Biochemist: The target is a tetratricopeptide repeat protein from Sphingobacterium: MANSDLRAIERYWQTLTLSSNLLYNADKFEEALLSYQCALASVELLNNHLTDCIYLEVPVIQVYIISCNNLANTYIALGDFEQADRMLKRVLYYLLHLVVHAQLDQNEIQSELKRATSAYQQFAEKTNMEKPKRALFFDLFKEQLFERE

The starting minibinder is: SDDESVISLAIQFNLAAGEFQDPKKQKKYKKKLKRILSKLVKKVGIDIEEAKKLIKKADKKKDFGKLFLEILNKAKEDFGGDPPGVSKIDLDN

This is the structural model for those sequences.
Amino acid sequence: MANSDLRAIERYWQTLTLSSNLLYNADKFEEALLSYQCALASVELLNNHLTDCIYLEVPVIQVYIISCNNLANTYIALGDFEQADRMLKRVLYYLLHLVVHAQLDQNEIQSELKRATSAYQQFAEKTNMEKPKRALFFDLFKEQLFERE
Amino acid sequence: SDDESVISLAIQFNLAAGEFQDPKKQKKYKKKLKRILSKLVKKVGIDIEEAKKLIKKADKKKDFGKLFLEILNKAKEDFGGDPPGVSKIDLDN
Repeated sequence: MANSDLRAIERYWQTLTLSSNLLYNADKFEEALLSYQCALASVELLNNHLTDCIYLEVPVIQVYIISCNNLANTYIALGDFEQADRMLKRVLYYLLHLVVHAQLDQNEIQSELKRATSAYQQFAEKTNMEKPKRALFFDLFKEQLFERE
Repeated sequence: SDDESVISLAIQFNLAAGEFQDPKKQKKYKKKLKRILSKLVKKVGIDIEEAKKLIKKADKKKDFGKLFLEILNKAKEDFGGDPPGVSKIDLDN
């Protein structure tokens, strides 16, 4: 794949993610879900060319983590905690595969993995509180939201 | 519980592998890495005698990553599906 194609995929991902954020922020979670899925699919193309992306300074690792987290948050908003769990595990699986690839800055990978592990543990703890199928984000700031109403 | 999941053990491996990079901590964390890998091998069904050879070889070279990667690829169901693109492609070859 040509280097100009990789940069075009990165720009496409960025544009699509920003428009998906607008859908999410407008509470159009089913539309946001479909759009974020398209964004993640574009990142998988970048992952197939990870070495070239590193050379081009395309931040594919961060982009992948962002895309998975966006999907996890959207699934949470839809009450689909099983799929949210799968998306958070996918971040862990991705980073664990990168720990053994010597071309990468292992300090960065370890830092991202610690963050992703903490995020997964927080999700698992919150779902063990037997919350309804509502978004965990709203559960975390529930009192603030109700005070505005 | 005492019956740790594949995911928990893989995370523990990563944390211990990070500490293992510090020369002052290598002896302590080498023992921990070998223990974690032994548990993981059992959970994913890698032959115990082959795993012993791989752990001994990794110990000699101070590189436990190859065995961990083999284990990780056998744990797709525990992680909810196939690995991401670059890792899946590289690992299949």

All structures and outcomes here are computed, not measured. How does N14H/L72Q/P83K fare?

Structural biologist: It scores far below the starting design, with no reliable bound structure. Originally, binder Asn14 in helix 1 rests on target Val99 and Leu113, and binder Pro83, in a loop, on target Tyr93. Binder Leu72 in helix 4 lies against target Tyr93, Leu96 and His97. Polar glutamine probably suits that largely hydrophobic patch poorly, though any of these edits could be responsible.

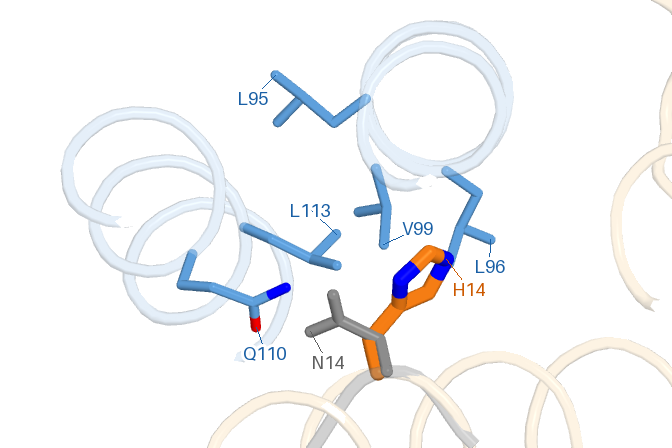
N14H with target Leu96, Val99 and Leu113, showing the old side chain in gray, the new one in orange and target residues in blue. Here and below, any dashes link polar atoms that lie close in one sampled model; only those that persist from model to model count as bonds in the text.

Biochemist: What about I11S/P84W?

Structural biologist: Predicted affinity decreases sharply, and the binder finds no convincing placement. Its Ile11, in helix 1, normally meets target Thr117, and its loop residue Pro84 meets target Tyr94. Serine gives up nonpolar surface, while tryptophan adds bulk and removes proline's backbone restraint.

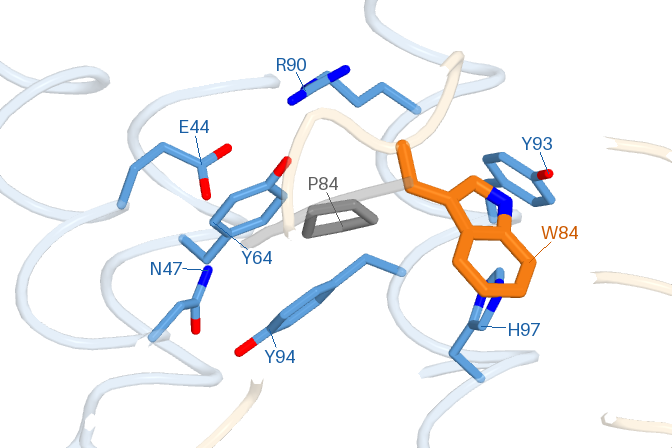
P84W with target Arg90, Tyr93 and Tyr94.

Biochemist: And I11A/K76R?

Structural biologist: That pair also ranks much lower, without a dependable complex. Binder Lys76 in helix 4 only grazes target Tyr93, and arginine keeps its charge. Shortening binder Ile11 seems the likelier problem, since alanine has little reach toward target Thr117.

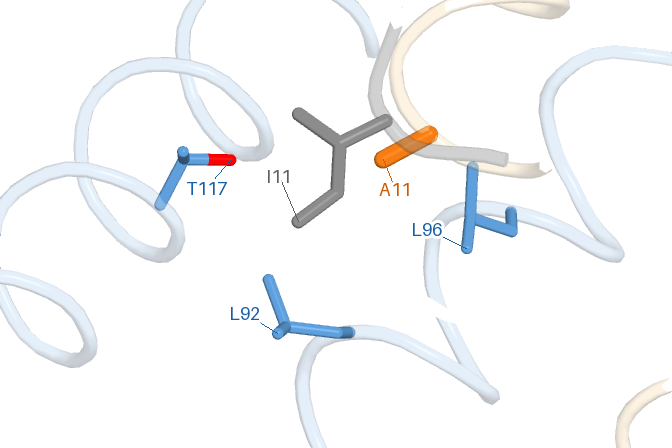
I11A with target Leu92, Leu96 and Thr117.

Biochemist: What happens with A10H/P84A/V86T?

Structural biologist: The combination is predicted to be severely damaging, leaving the binding mode uncertain. Binder Ala10 in helix 1 sits against target Leu96, where histidine may not fit. In the binder's loop, replacing Pro84 could loosen the contact with target Tyr94, and Val86, beside target Asn47, trades a methyl for a hydroxyl.

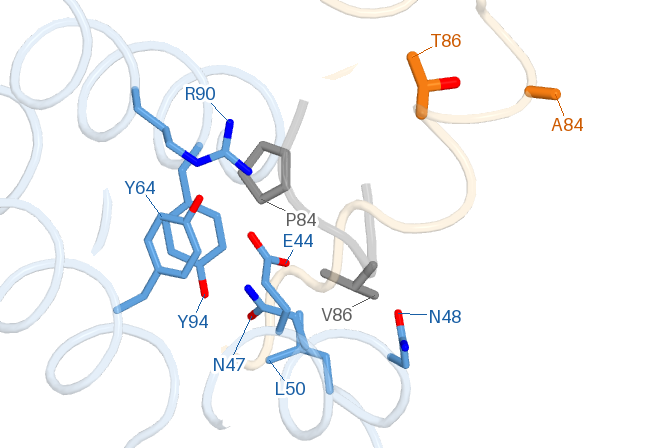
V86T and P84A with target Asn47 and Tyr94.

Biochemist: How does L72E/F79M/D90E compare?

Structural biologist: It falls far below the start, with no trustworthy pose. Binder Leu72 and Phe79, both in helix 4, share target Tyr93 and Leu96. Glutamate would be costly to bury there, and methionine lacks phenylalanine's flat ring, so both are suspects. The binder's loop residue Asp90 has no lasting contact to lose.

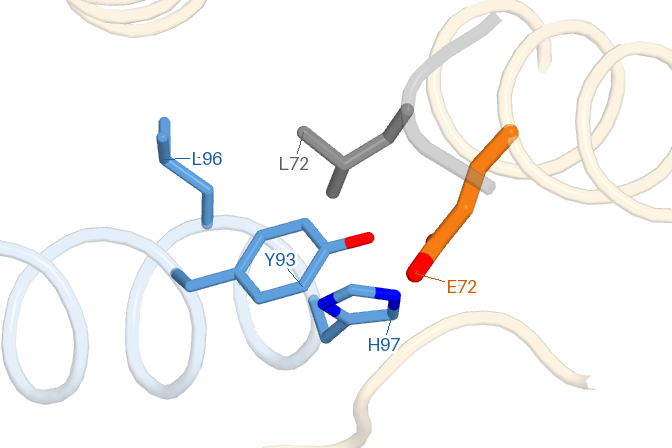
L72E with target Tyr93, Leu96 and His97.

Biochemist: What does S38A/F68Y do?

Structural biologist: Predicted affinity increases, making this the best design so far, and both edits carry forward. Binder Phe68 in helix 4 already leans on target Leu96. Tyrosine keeps that contact, reaches target Val99 and hydrogen-bonds to the backbone of Leu96. Binder Ile7 also picks up target Phe137. The added hydroxyl is an appealing explanation, but S38A may contribute: although it stays clear of the target, alanine could stabilize helix 2.

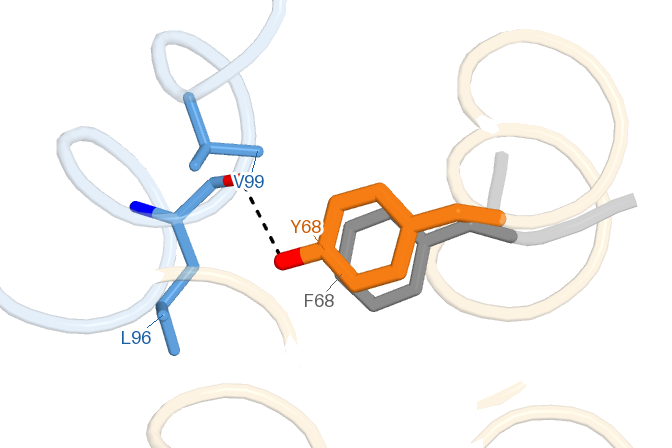
F68Y with target Leu96 and Val99.

Biochemist: What comes of V6E/I36L/V86I on that background?

Structural biologist: It scores far below the best design so far and has no credible bound arrangement. Binder Val86 now lies against target Tyr94 and His97, where isoleucine's extra carbon might be awkward. Neither binder Val6 in helix 1 nor Ile36 in helix 2 steadily touches the target, so contacts say little about those edits.

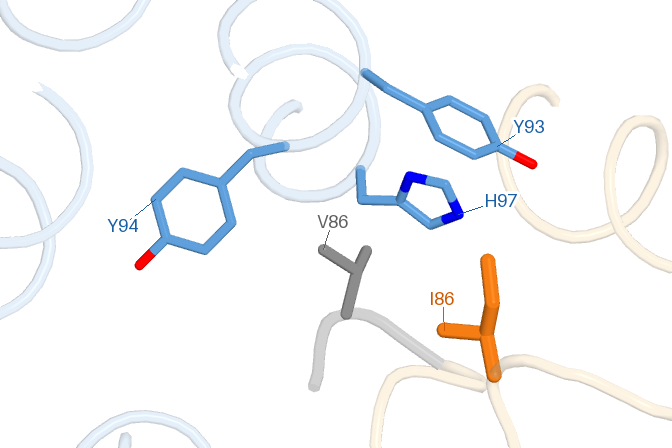
V86I with target Tyr93, Tyr94 and His97.

Biochemist: And V86I/S87L?

Structural biologist: This ranks far lower too, and its placement is unresolved. Binder Ser87 has no steady partner in the best design so far. Enlarging both loop residues might disturb the fit of position 86 against target Tyr94 and His97, but their effects cannot be separated.

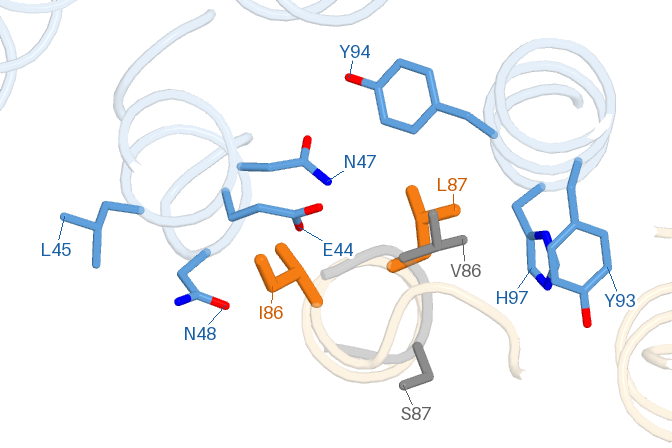
V86I and S87L with target Asn47, Tyr94 and His97.

Biochemist: How about V6E/G18Q?

Structural biologist: Predicted affinity drops steeply, and no reliable complex emerges. Binder Gly18 in helix 1 just brushes target Gln110, so a full side chain could crowd that approach. V6E again adds a charge at a position with no persistent target contact.

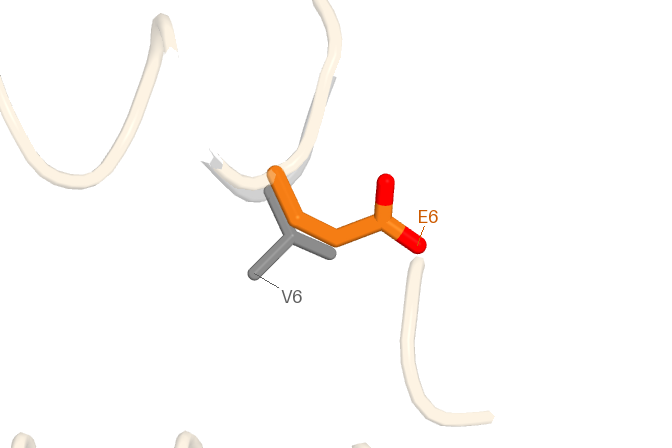
V6E, with no target residue close enough to be drawn.

Biochemist: Where does N14V/Y68F land?

Structural biologist: Below the best design so far. Binder Val14 keeps asparagine's contacts with target Val99 and Leu113 and its backbone hydrogen bond to target Gln110, while adding packing against Leu96 and Gln110. Binder Ser8 also gains target Leu136. However, the restored Phe68 loses the hydrogen bond and hardly reaches target Leu96, and binder Lys76 loses a backbone hydrogen bond with target Tyr93. That supports a role for the tyrosine, although valine's poor helix propensity could matter too.

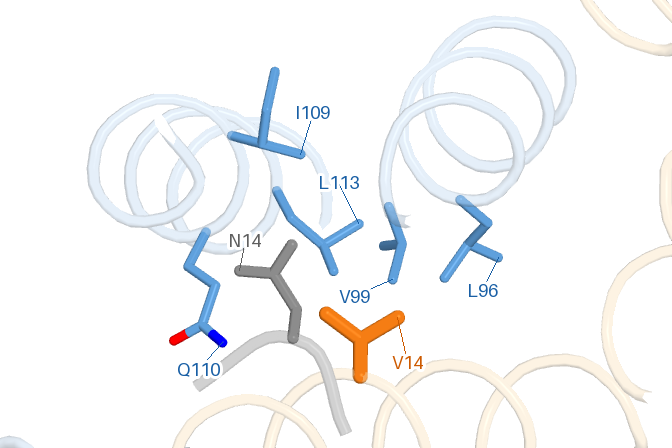
N14V with target Leu96, Val99, Gln110 and Leu113.

Biochemist: What is the result for I7M/A10N?

Structural biologist: It is predicted to be highly damaging, with no well-defined pose. In helix 1, binder Ile7 rests on target Phe137 and binder Ala10 on target Leu96. Methionine is more flexible than isoleucine, and asparagine brings a polar amide up to a leucine. Like the earlier histidine, it hints that position 10 prefers something small and nonpolar.

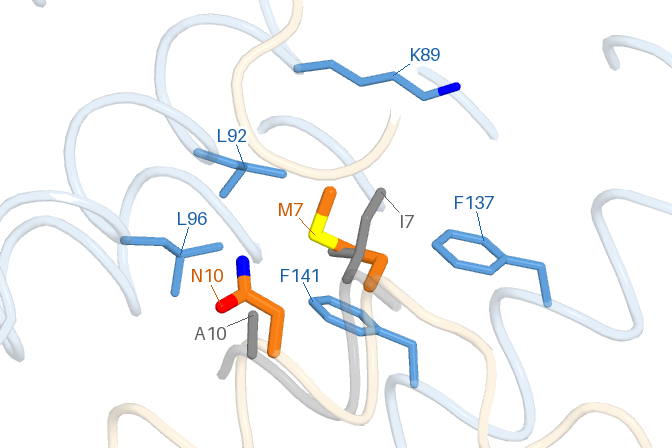
I7M and A10N with target Leu92, Leu96 and Phe137.

Biochemist: And N14A/V44K/S87L?

Structural biologist: It scores above the best design so far and takes its place, so all three edits carry forward. Binder Ala14 keeps target Val99 and the backbone hydrogen bond to target Gln110, but gives up Leu113. Binder Lys44 in helix 2, like the valine before it, has no steady contact, and binder Leu87 only skims target Ala41.

The pose also shifts. Binder Ile11 exchanges target Phe141 for Thr117, binder Leu15 gains target Lys114, and binder Tyr68 gains target Val100. Binder Val86 leaves target Tyr94, and binder Lys76 loses its backbone hydrogen bond with target Tyr93. A small, helix-friendly alanine may let helix 1 settle differently, but no edit can take sole credit. S87L, after all, also appeared in a variant that ranked far lower.

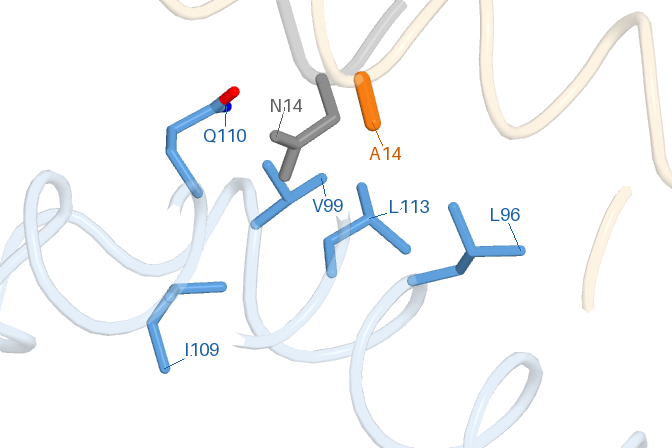
N14A with target Val99, Gln110 and Leu113.

Biochemist: How does P84S/V86I do from there?

Structural biologist: Predicted affinity decreases. In the shifted pose, binder Pro84 sits against target Gln83 and binder Val86 against target Leu40. Neither replacement holds a steady contact. Serine may make the loop more mobile, and isoleucine, though just as nonpolar as valine, may fit less well.

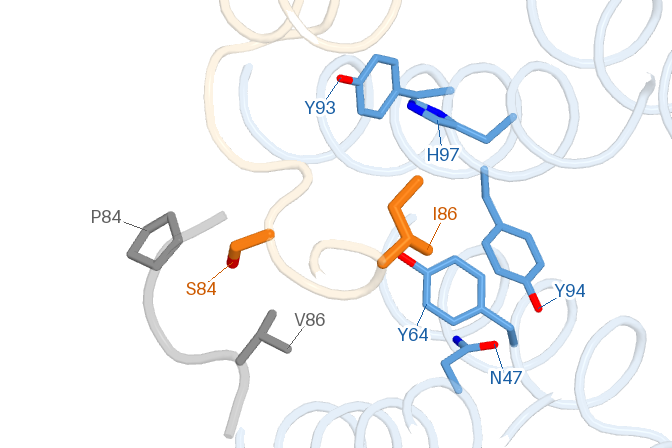
V86I and P84S with target Tyr93, Tyr94 and His97.

Biochemist: What about V6E/P84S/V86I?

Structural biologist: It ranks far below the best design so far. Beyond giving up the loop residues that meet target Gln83 and Leu40, it has no reliable pose at all. Only V6E distinguishes it from the previous variant, so that edit appears harmful in this setting. The contacts do not explain why, since binder Val6 has no steady target partner.

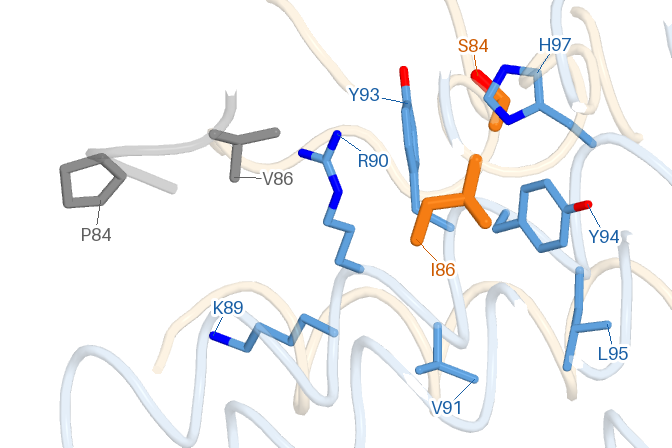
P84S and V86I with target Arg90, Tyr93 and Tyr94.

Biochemist: How does K61E/P84E turn out?

Structural biologist: It scores far lower. Binder Glu84 loses proline's contact with target Gln83, while position 61 in helix 3 stays off the target with either charge. The binder moves, and its Pro83 gains target Tyr93, but helix 1 lets go of important partners: Ile7 loses target Lys89, Ala10 loses target Leu96, and Ile11 loses target Thr117. Those losses plausibly explain the drop, whichever edit triggers them.

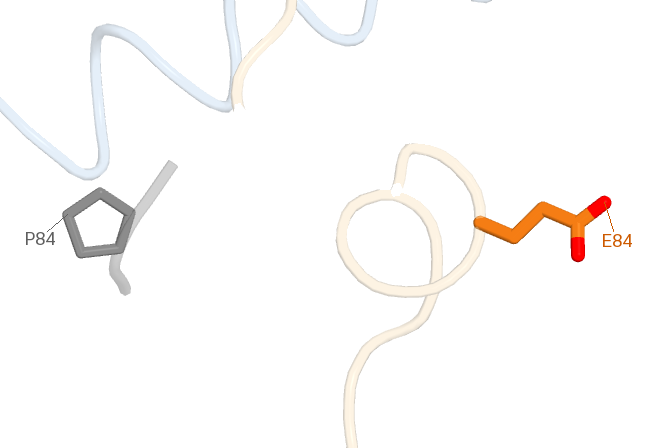
P84E, with no target residue near enough to appear.

Biochemist: And I11M/F79Y/D82E?

Structural biologist: Predicted affinity decreases greatly, with no convincing complex. Binder Ile11 fits against target Leu92, Leu96 and Thr117, and binder Phe79 against target Tyr93 and Leu96. Binder Asp82, in the loop, forms a salt bridge with target Arg90. The edits look conservative, but losing a branch, adding a hydroxyl and lengthening an acid could each upset a close fit.

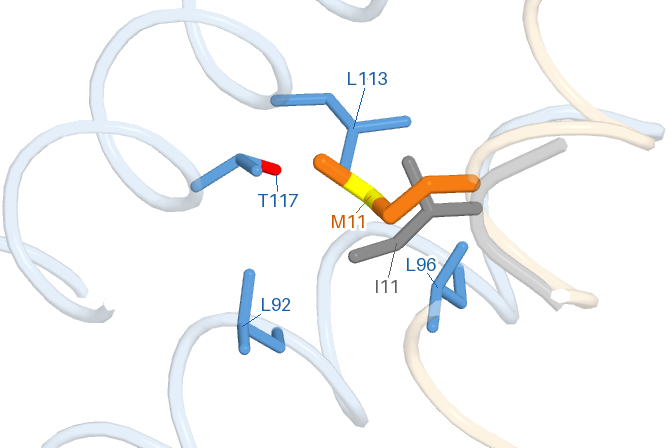
I11M with target Leu92, Leu96 and Thr117.

Biochemist: What does A14K/L91I give?

Structural biologist: It is predicted to be very damaging, and the binder's position becomes uncertain. Binder Ala14 lies against target Val99, where a long, charged lysine probably fits badly, in keeping with the earlier histidine variant. Binder Leu91, in the loop, makes only glancing contact with target Leu45, making it the weaker suspect.

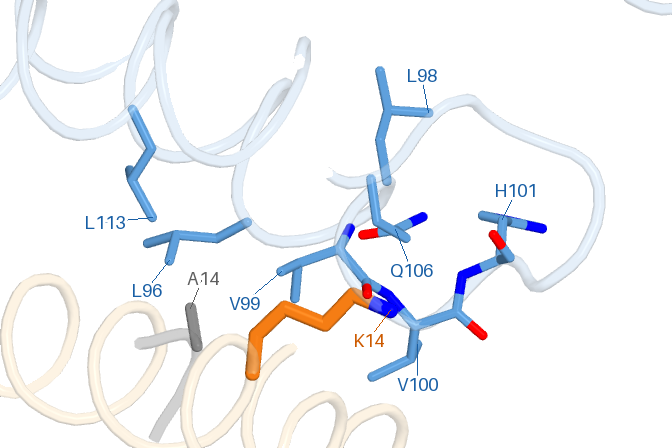
A14K with target Leu96, Val99 and Leu113.

Biochemist: Which design comes out best overall?

Structural biologist: The one carrying N14A/S38A/V44K/F68Y/S87L. It ranks far above the start and has a confidently predicted interface. Its sequence is: SDDESVISLAIQFALAAGEFQDPKKQKKYKKKLKRILAKLVKKKGIDIEEAKKLIKKADKKKDFGKLYLEILNKAKEDFGGDPPGVLKIDLDN

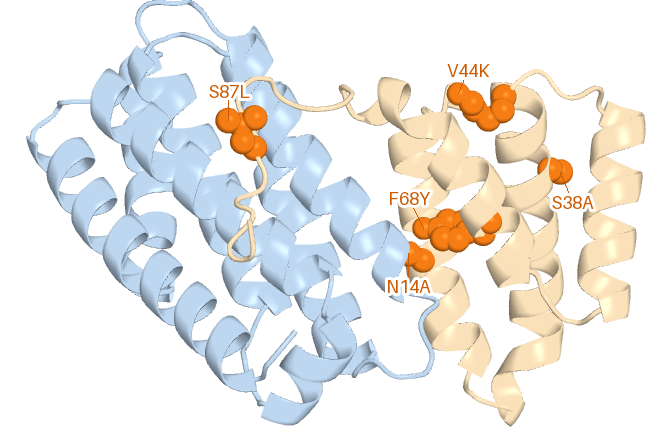
The whole final complex, with the target in pale blue, the binder in pale orange and side chains that differ from the start as orange spheres.

Biochemist: So what does this target want from a binder?

Structural biologist: The predictions favor nonpolar coverage of the target helix bearing Tyr93, Leu96, His97 and Val99. From the binder's helix 4, that means leucines at 69 and 72, phenylalanine at 79, and tyrosine at 68, which both packs and hydrogen-bonds to the target's backbone. Binder Asn73 adds a hydrogen bond to target His97.

In the binder's helix 1, they favor small alanines at 10 and 14, with branched hydrophobic residues at 7, 11 and 15 reaching target Lys89, Leu92, Thr117 and Lys114. In its loop, the preferred design keeps Asp82 paired with target Arg90, prolines at 83 and 84, and Val86 and Ile89 against target Leu40 and Leu45.

They disfavor variants with polar replacements for binder Leu72, large polar side chains at 10 or 14, glutamate at 6, isoleucine at 86, or substitutions for Ile11 or Pro84. Because these edits arrive in groups, most preferences for a single position remain inferences.